# A nanobody against a Spirosoma head-tail adaptor protein

A proline, whose side chain closes into a ring with its own backbone, sits in a loop beside the strands of a head-tail adaptor protein from Spirosoma. That loop and those strands form the site addressed here by a nanobody of 118 residues.

Target sequence: MIKQYPYQLWVLAVAESDVDNQGNFLESESQFVLTASCRDEANTGGQTVQLADSSTIKYDTLIQLPKSCPVIEAGASIKVLDGSTLRVEGIVKRFSRDQLHCRLWV

Starting nanobody: QVQLVESGGGLVQPGGSLRLSCAASGFTSSAFVTNWYRQVPGQGLEWVTSIFPDGETLYADSVKGRFTVSRDNPKSTVSLQMNSLKPEDTGVYYCMALIKGGRFSYHWGQGTQVTVSS

Here is the predicted structure of the unmutated complex.
């Protein structure tokens, strides 16, 4: 059986208690946390994506996610795993919530 | 302020069942992901199961078919039904919520002991 989202997206998150007096998170208590199911697709065609400042950039991997996934903003560190196997690691370039899916460009 | 409180742990014989609960307060009406982990003696922290906002669930291979995770949104609780328990399931079970404020943050509960022994 072919699953639509057979892989797992992990996002770097911080522990609650690691916030300074100005509300900034401290890196000493960061870890990757399972965030959503997903499917990654390599960008073999050299396509680009438009960023929030209207510039364009090439991306390495497009990740599709269920519509219900949380917003994963540009700059977030992510991994895609298949069980214990690392498939993708990178920094999010753009996130989009569409009518049927979410998409994440890395 | 986010709080997670686990309950339902205890001593049970092999083949028995337990139902754990994770009560959450202090975050928005939809936690993004609730995870169950366990600390097994002599091993590191092990992922057990996850439940996502749309109700999708994932299970570690070691617990598939024996454990069931579910959510009661009105009560802000996540439950873990553990059936056919084995001695290797012994450990401290933690729930962990992934939440997004300005950044992604995670929040652990205090843990509940499960002991499977004759």
């Amino acid at each position: 059986m072919i699953k639509q989202y057979p892989y797992q997206l992990w996002v770097l998150a911080v522990a609650e208690s690691d916030v300074d007096n100005q509300g900034n998170f401290l890196e000493s208590e960061s870890q990757f946390v399972l965030t959503a199911s997903c499917r990654d697709e390599a960008n073999t065609g050299g396509q680009t994506v438009q960023l929030a400042d209207s510039s364009t950039i090439k991306y390495d991997t497009l990740i599709q996610l269920p519509k219900s996934c949380p917003v994963i903003e540009a700059g977030a560190s992510i991994k895609v795993l298949d069980g214990s196997t690392l498939r993708v690691e990178g920094i999010v370039k753009r996130f989009s919530r569409d009518q049927l899916h979410c998409r994440l460009w890395v | 302020q986010v709080q997670l409180v686990e309950s339902g742990g205890g001593l049970v014989q092999p083949g028995g069942s337990l139902r754990l609960s994770c009560a959450a307060s202090g975050f928005t009406s939809s936690a993004f992901v609730t995870n169950w982990y366990r600390q097994v003696p002599g091993q590191g922290l092990e992922w057990v199961t996850s439940i996502f906002p749309d109700g999708e669930t994932l299970y570690a291979d070691s617990v598939k078919g024996r454990f069931t995770v579910s959510r009661d949104n009105p009560k802000s609780t996540v439950s873990l039904q553990m059936n056919s328990l084995k001695p290797e399931d012994t450990g401290v079970y933690y729930c962990m919520a992934l939440i997004k404020g300005g950044r992604f943050s995670y929040h652990w509960g205090q843990g509940t002991q499960v002991t499977v022994s004759s």

Numbering runs sequentially along each chain and follows no antibody scheme. All structures, and all judgments of whether a change helps, harms or preserves binding, are computed rather than measured. Each mutant is built on the baseline, the best design so far, and compared with it. Changes are always in the nanobody, whose binding loops are CDR1, CDR2 and CDR3.

## 1. E56Y + S105D

In CDR2, E56 hydrogen-bonds to target S37; in CDR3, S105 rests against target V14. The prediction for E56Y + S105D is that binding is sharply down. No reliable complex emerges. Tyrosine may fit poorly beside S37, or aspartate may be repelled by nearby target E16, but the pairing leaves the cause open.

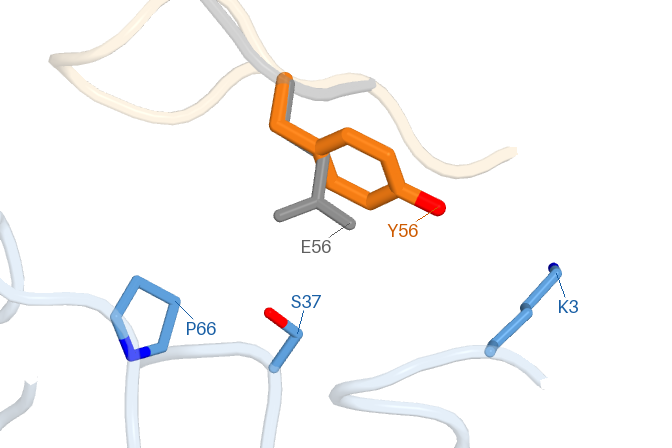
E56Y, laid onto the baseline pose near target K3, S37 and P66, with the old side chain gray, the new one orange and target residues blue. Dashes in these pictures mark polar contacts in a single prediction; a bond that most other predictions lack is treated as absent in the text.

## 2. F32L + L98I

The nanobody's F32, in CDR1, lies against target P70, while L98, in CDR3, spans target V33 and T35. The computed verdict on F32L + L98I is detrimental. L32 still meets P70, but I98 reaches only V33. The lost T35 contact is a plausible cause, though either change could contribute.

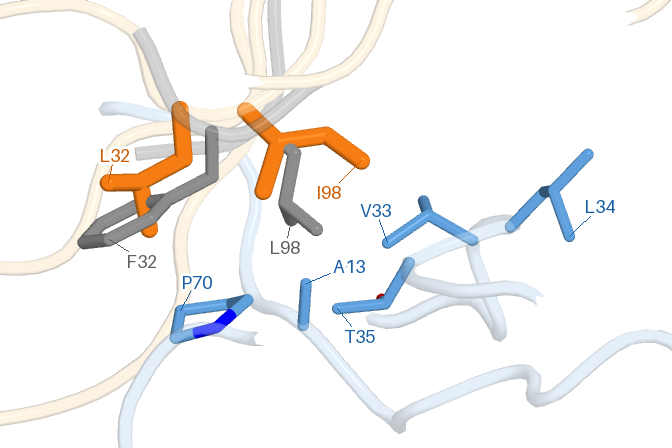
F32L and L98I with target A13, V33, L34, T35 and P70.

## 3. L98I + R103G

L98 touches target V33 and T35, and R103, also in CDR3, grazes target V14. With L98I + R103G, predicted binding worsens greatly. The mutant cannot be placed with confidence. Glycine may loosen the loop while isoleucine disturbs its fit, but their effects cannot be separated here.

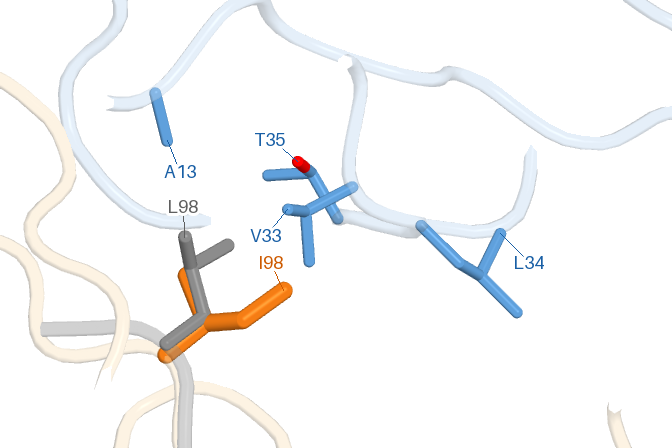
L98I, laid onto the baseline pose near target A13, V33, L34 and T35.

## 4. L58V

L58, in CDR2, only brushes target Q8 and L34. Once L58V is made, binding is expected to increase, and this mutant becomes the baseline. V58 settles against Q8, although nanobody D54 loses its hydrogen bond and contact with target S68. The shorter side chain probably sits more comfortably against this strand.

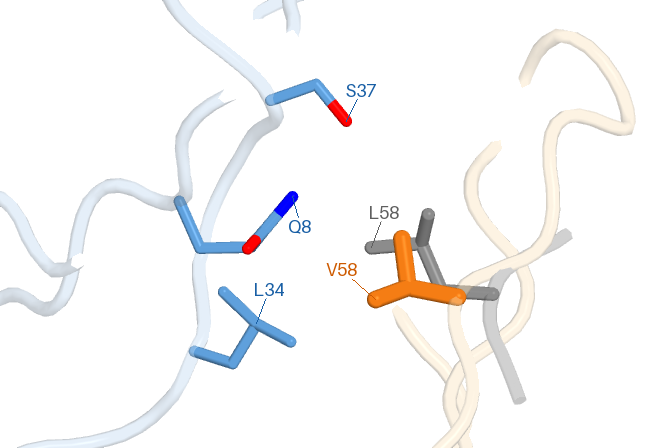
L58V with target Q8, L34 and S37.

## 5. V58R

V58 leans on target Q8. V58R is predicted to weaken binding severely. Arginine keeps that contact and hydrogen-bonds to the backbone of target Y5, but it also brings a positive charge close to target K3. Repulsion and extra bulk likely cost more than the bond returns.

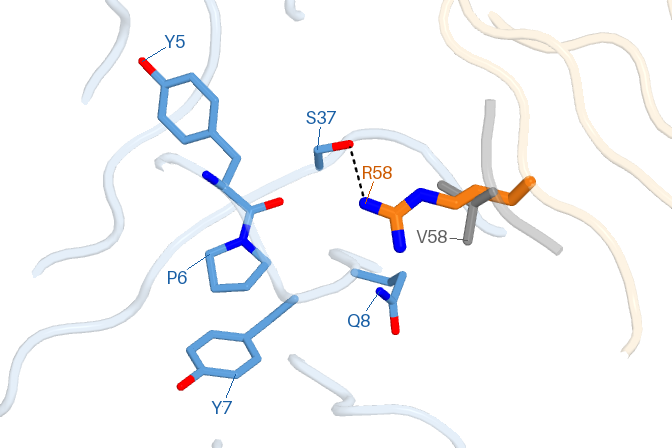
V58R with target Y5, P6, Y7, Q8 and S37.

## 6. F104Y

F104, in CDR3, nestles among target V11, A13, T35, P70 and I72, and its backbone hydrogen-bonds to that of target V14. For F104Y, the computed call is that binding is far down, with no dependable binding geometry. The only addition is a hydroxyl, which may be awkward to accommodate in this largely nonpolar pocket.

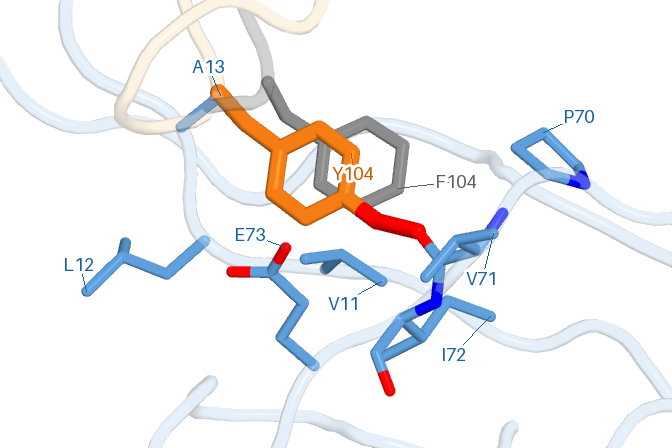
F104Y with target V11, A13, P70, V71 and I72.

## 7. Y106F

Y106, in CDR3, covers target A13, V14, A15, Q31 and V33, and forms backbone hydrogen bonds with target V14 and E16. Y106F is judged inconsequential for predicted binding, so tyrosine stays. Phenylalanine keeps all these contacts, suggesting that the ring and backbone do the work and the hydroxyl is dispensable.

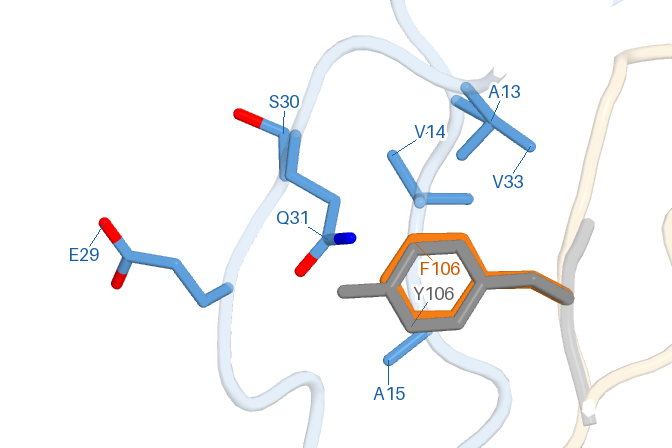
Y106F with target A13, V14, A15, Q31 and V33.

## 8. V58I + L98R

V58 meets target Q8, and L98 lies across target V33 and T35. Under V58I + L98R, modelled binding worsens drastically. No trustworthy pose is found. Burying arginine's charge against a valine and a threonine is likely costly, though the larger side chain at 58 may share the blame.

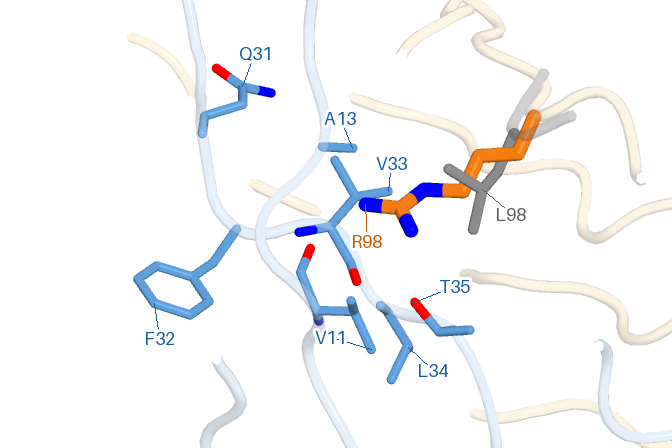
L98R, laid onto the baseline pose near target V11, A13, V33, L34 and T35.

## 9. V33H

The nanobody's own V33, in CDR1, touches target T35. With V33H, binding is expected to stay level, and valine is retained. Histidine keeps the T35 contact and hydrogen-bonds to the backbone of target L34. Nanobody D54 regains its bond to target S68, while nanobody F32 leaves target P70. Gains and losses may simply cancel.

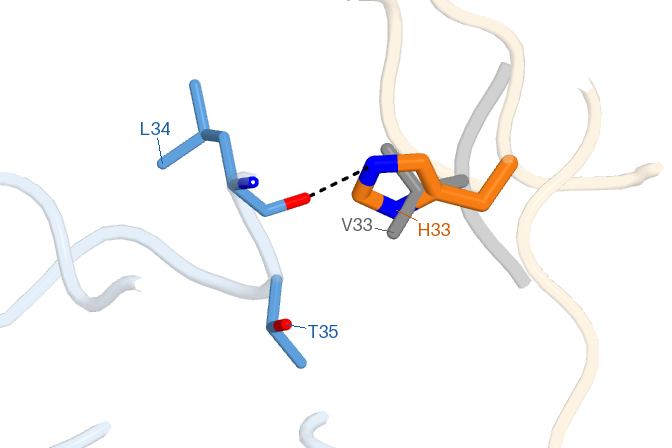
Nanobody V33H with target L34 and T35.

## 10. G101R + S105Y

In CDR3, G101 has no lasting contact with the target, and S105 touches target V14. G101R + S105Y improves predicted binding, and both changes enter the baseline. R101 forms a salt bridge with target E16, and Y105 lies against both V14 and E16. Nanobody K100 and Y106 also pick up contacts with target V71 and S30, respectively. Charge pairing and broader coverage are both plausible benefits, and neither change can be credited alone.

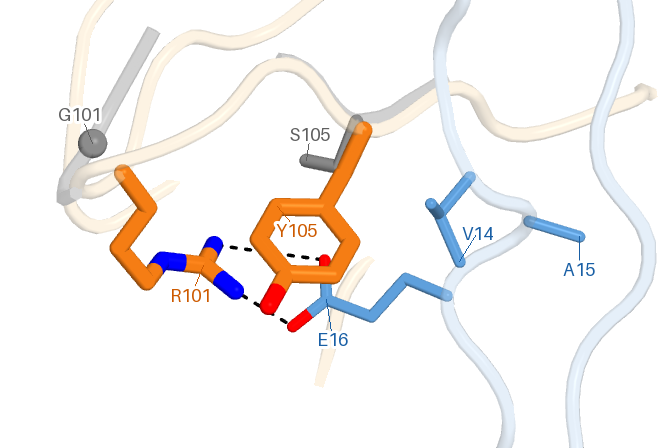
G101R and S105Y with target V14, A15 and E16.

## 11. F52L + F104Y

F52, in CDR2, covers target L34, T35 and A36, while F104 occupies the pocket between target V11, A13, T35, P70 and I72. The prediction for F52L + F104Y is that binding is down.

L52 touches only target A36 and S37, while nanobody S50 and V58 take up contact with L34. On this background Y104 does fit the pocket, keeping the old contacts and adding a hydrogen bond to the backbone of target V71. Tyrosine can therefore be accommodated, yet neither mutant carrying it is favored. The loss of the ring at 52 may also matter.

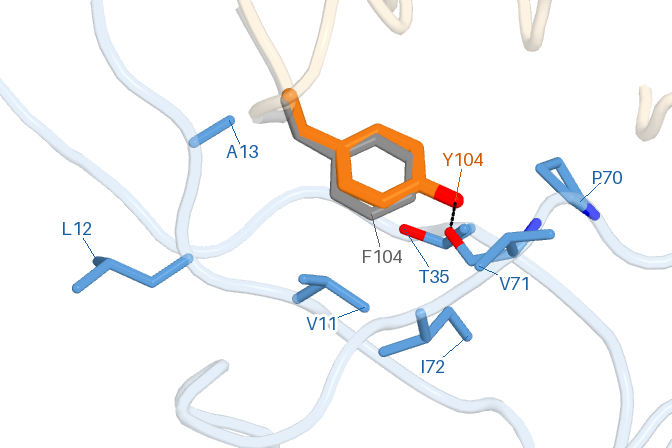
F104Y with target V11, A13, T35, P70, V71 and I72.

## 12. F104A

F104 fills its pocket beside target P70 and I72, with its backbone paired to target V14. The computed verdict on F104A is strongly detrimental, and no credible complex is obtained. A methyl group would leave the pocket mostly empty, which suggests that the ring anchors CDR3.

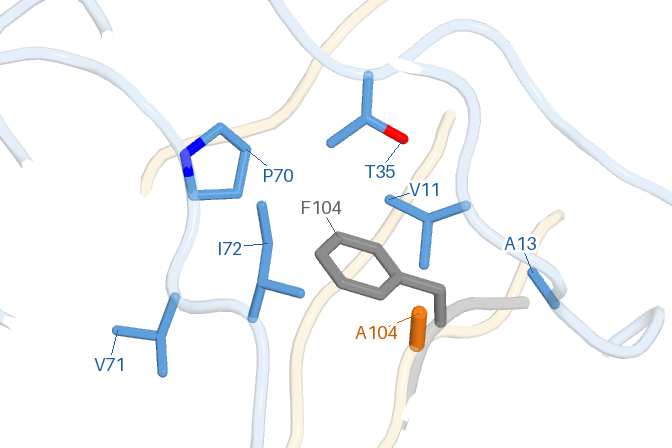
F104A with target V11, A13, T35, P70, V71 and I72.

## 13. F32N + P53S

Nanobody F32 rests on target P70, and P53, in CDR2, makes no persistent target contact. With F32N + P53S, predicted binding improves, and the pair is carried forward. N32 still touches P70, and S53 just reaches target S68. These small differences do not explain the gain. A smaller residue at 32 or a freer CDR2 backbone might help.

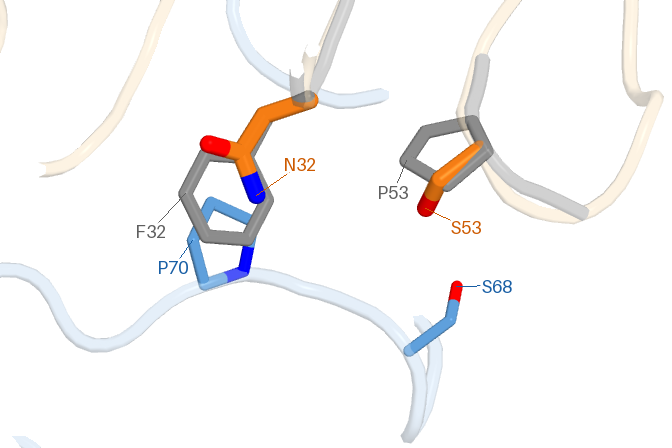
F32N and P53S with target S68 and P70.

## 14. V33G + I99L

Nanobody V33 contacts target T35, whereas I99, in CDR3, has no steady partner on the target. After V33G + I99L, binding is expected to match the baseline, which stands. Neither new residue holds a target contact, and nanobody V58 gains one with target L34. As with histidine, the result suggests that little depends on the side chain at 33.

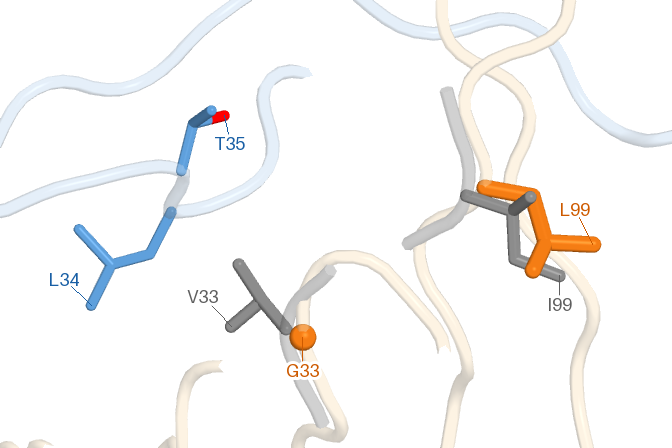
Nanobody V33G and I99L with target L34 and T35.

## 15. L98I

L98 bridges target V33 and T35. On its own, L98I is predicted to weaken binding. Isoleucine again loses T35. Elsewhere, nanobody V58 parts from target Q8, and nanobody K64 approaches the like charge of target K3. The two side chains have the same composition, so shape is the likely cause: leucine branches farther from the backbone and appears better able to span both residues.

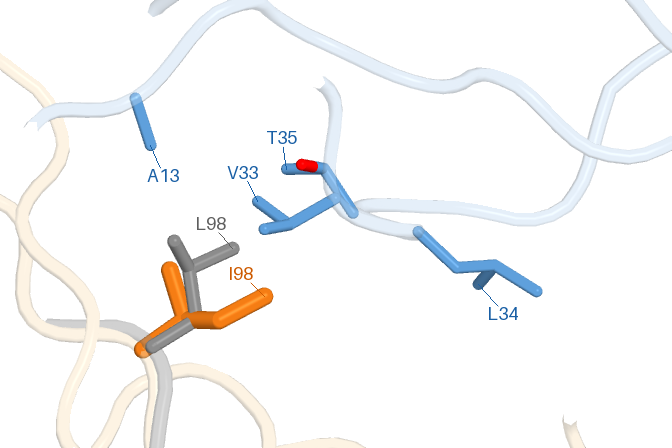
L98I with target A13, V33, L34 and T35.

## 16. N32W

N32 sits against target P70. The computed call for N32W is that binding is down. Tryptophan spreads over target S68, C69 and P70 and hydrogen-bonds to the backbone of target T35. The added contacts do not account for the decline; the bulky ring may strain the fit of neighboring loops.

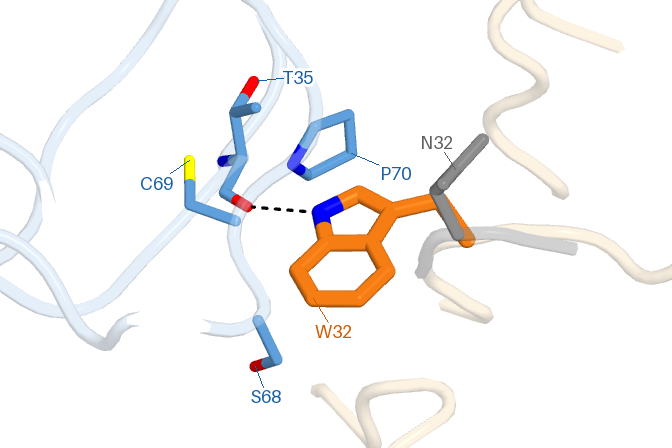
N32W with target T35, S68, C69 and P70.

## 17. H107R

H107, in CDR3, touches and hydrogen-bonds to target E16. H107R proves inconsequential in the prediction, and histidine remains. Arginine keeps the contact and turns the hydrogen bond into a salt bridge. Since nanobody R101 already pairs with E16, a second positive charge may add little.

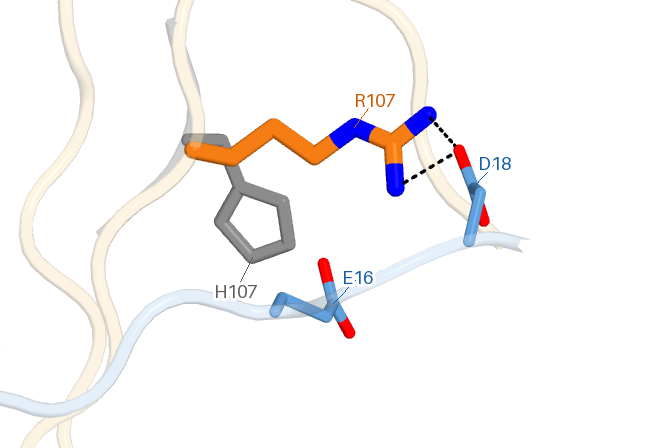
H107R with target E16 and D18.

## 18. I99L + R103G

I99 has no stable target contact, and R103 now lies against target V14. With I99L + R103G, predicted binding holds, and the baseline is kept. Neither new residue engages the target steadily, so the contact made by R103 seems expendable here. The steep decline in mutant 3 may have depended on L98I or on that earlier background.

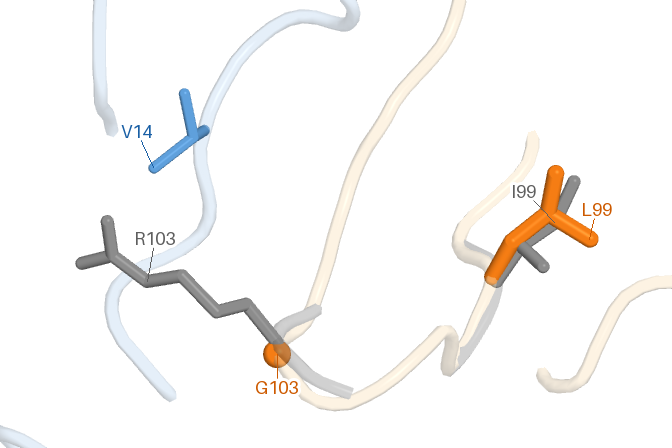
I99L and R103G with target V14.

## What the target asks of a binder

The best design carries F32N + P53S + L58V + G101R + S105Y. It is predicted to bind far better than the starting nanobody, and its modelled interface is moderately confident.

Final nanobody: QVQLVESGGGLVQPGGSLRLSCAASGFTSSANVTNWYRQVPGQGLEWVTSIFSDGETVYADSVKGRFTVSRDNPKSTVSLQMNSLKPEDTGVYYCMALIKRGRFYYHWGQGTQVTVSS

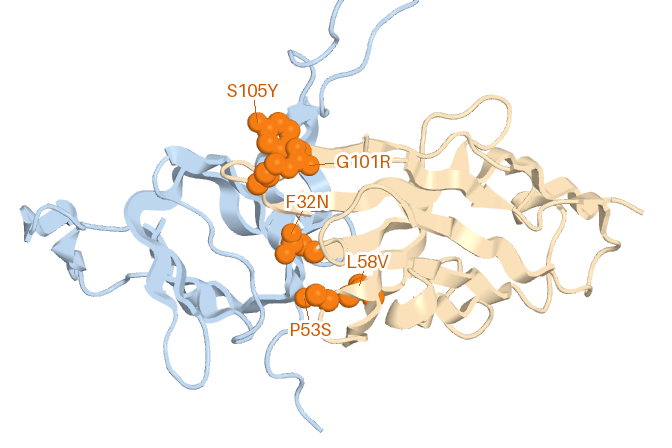
The final complex, with the target pale blue, the nanobody pale orange and side chains that differ from the start as orange spheres.

The predictions favor an interface carried mainly by CDR3. They prefer phenylalanine at 104, in the pocket of target V11, A13, T35, P70 and I72, and leucine at 98, across target V33 and T35. At 106, either tyrosine or phenylalanine serves, with backbone bonds to target V14 and E16. Arginine at 101 and tyrosine at 105 are favored as a pair around E16, where histidine or arginine at 107 does equally well.

Outside CDR3, the predictions favor compact valine at 58 against target Q8, and asparagine at 32 together with serine at 53. The best design also retains F52 over target L34, T35 and A36, and E56 bonded to target S37, though neither is tested alone. Nanobody positions 33, 99 and, in the final background, 103 tolerate the changes tried.

The predictions disfavor shrinking the ring at 104 or adding a hydroxyl to it, isoleucine at 98, tryptophan at 32, and arginine at 58 near target K3. Mutants with arginine at 98 or aspartate at 105 also fare badly, though each carries a second change. On this surface, fit and charge appear to matter more than extra contacts.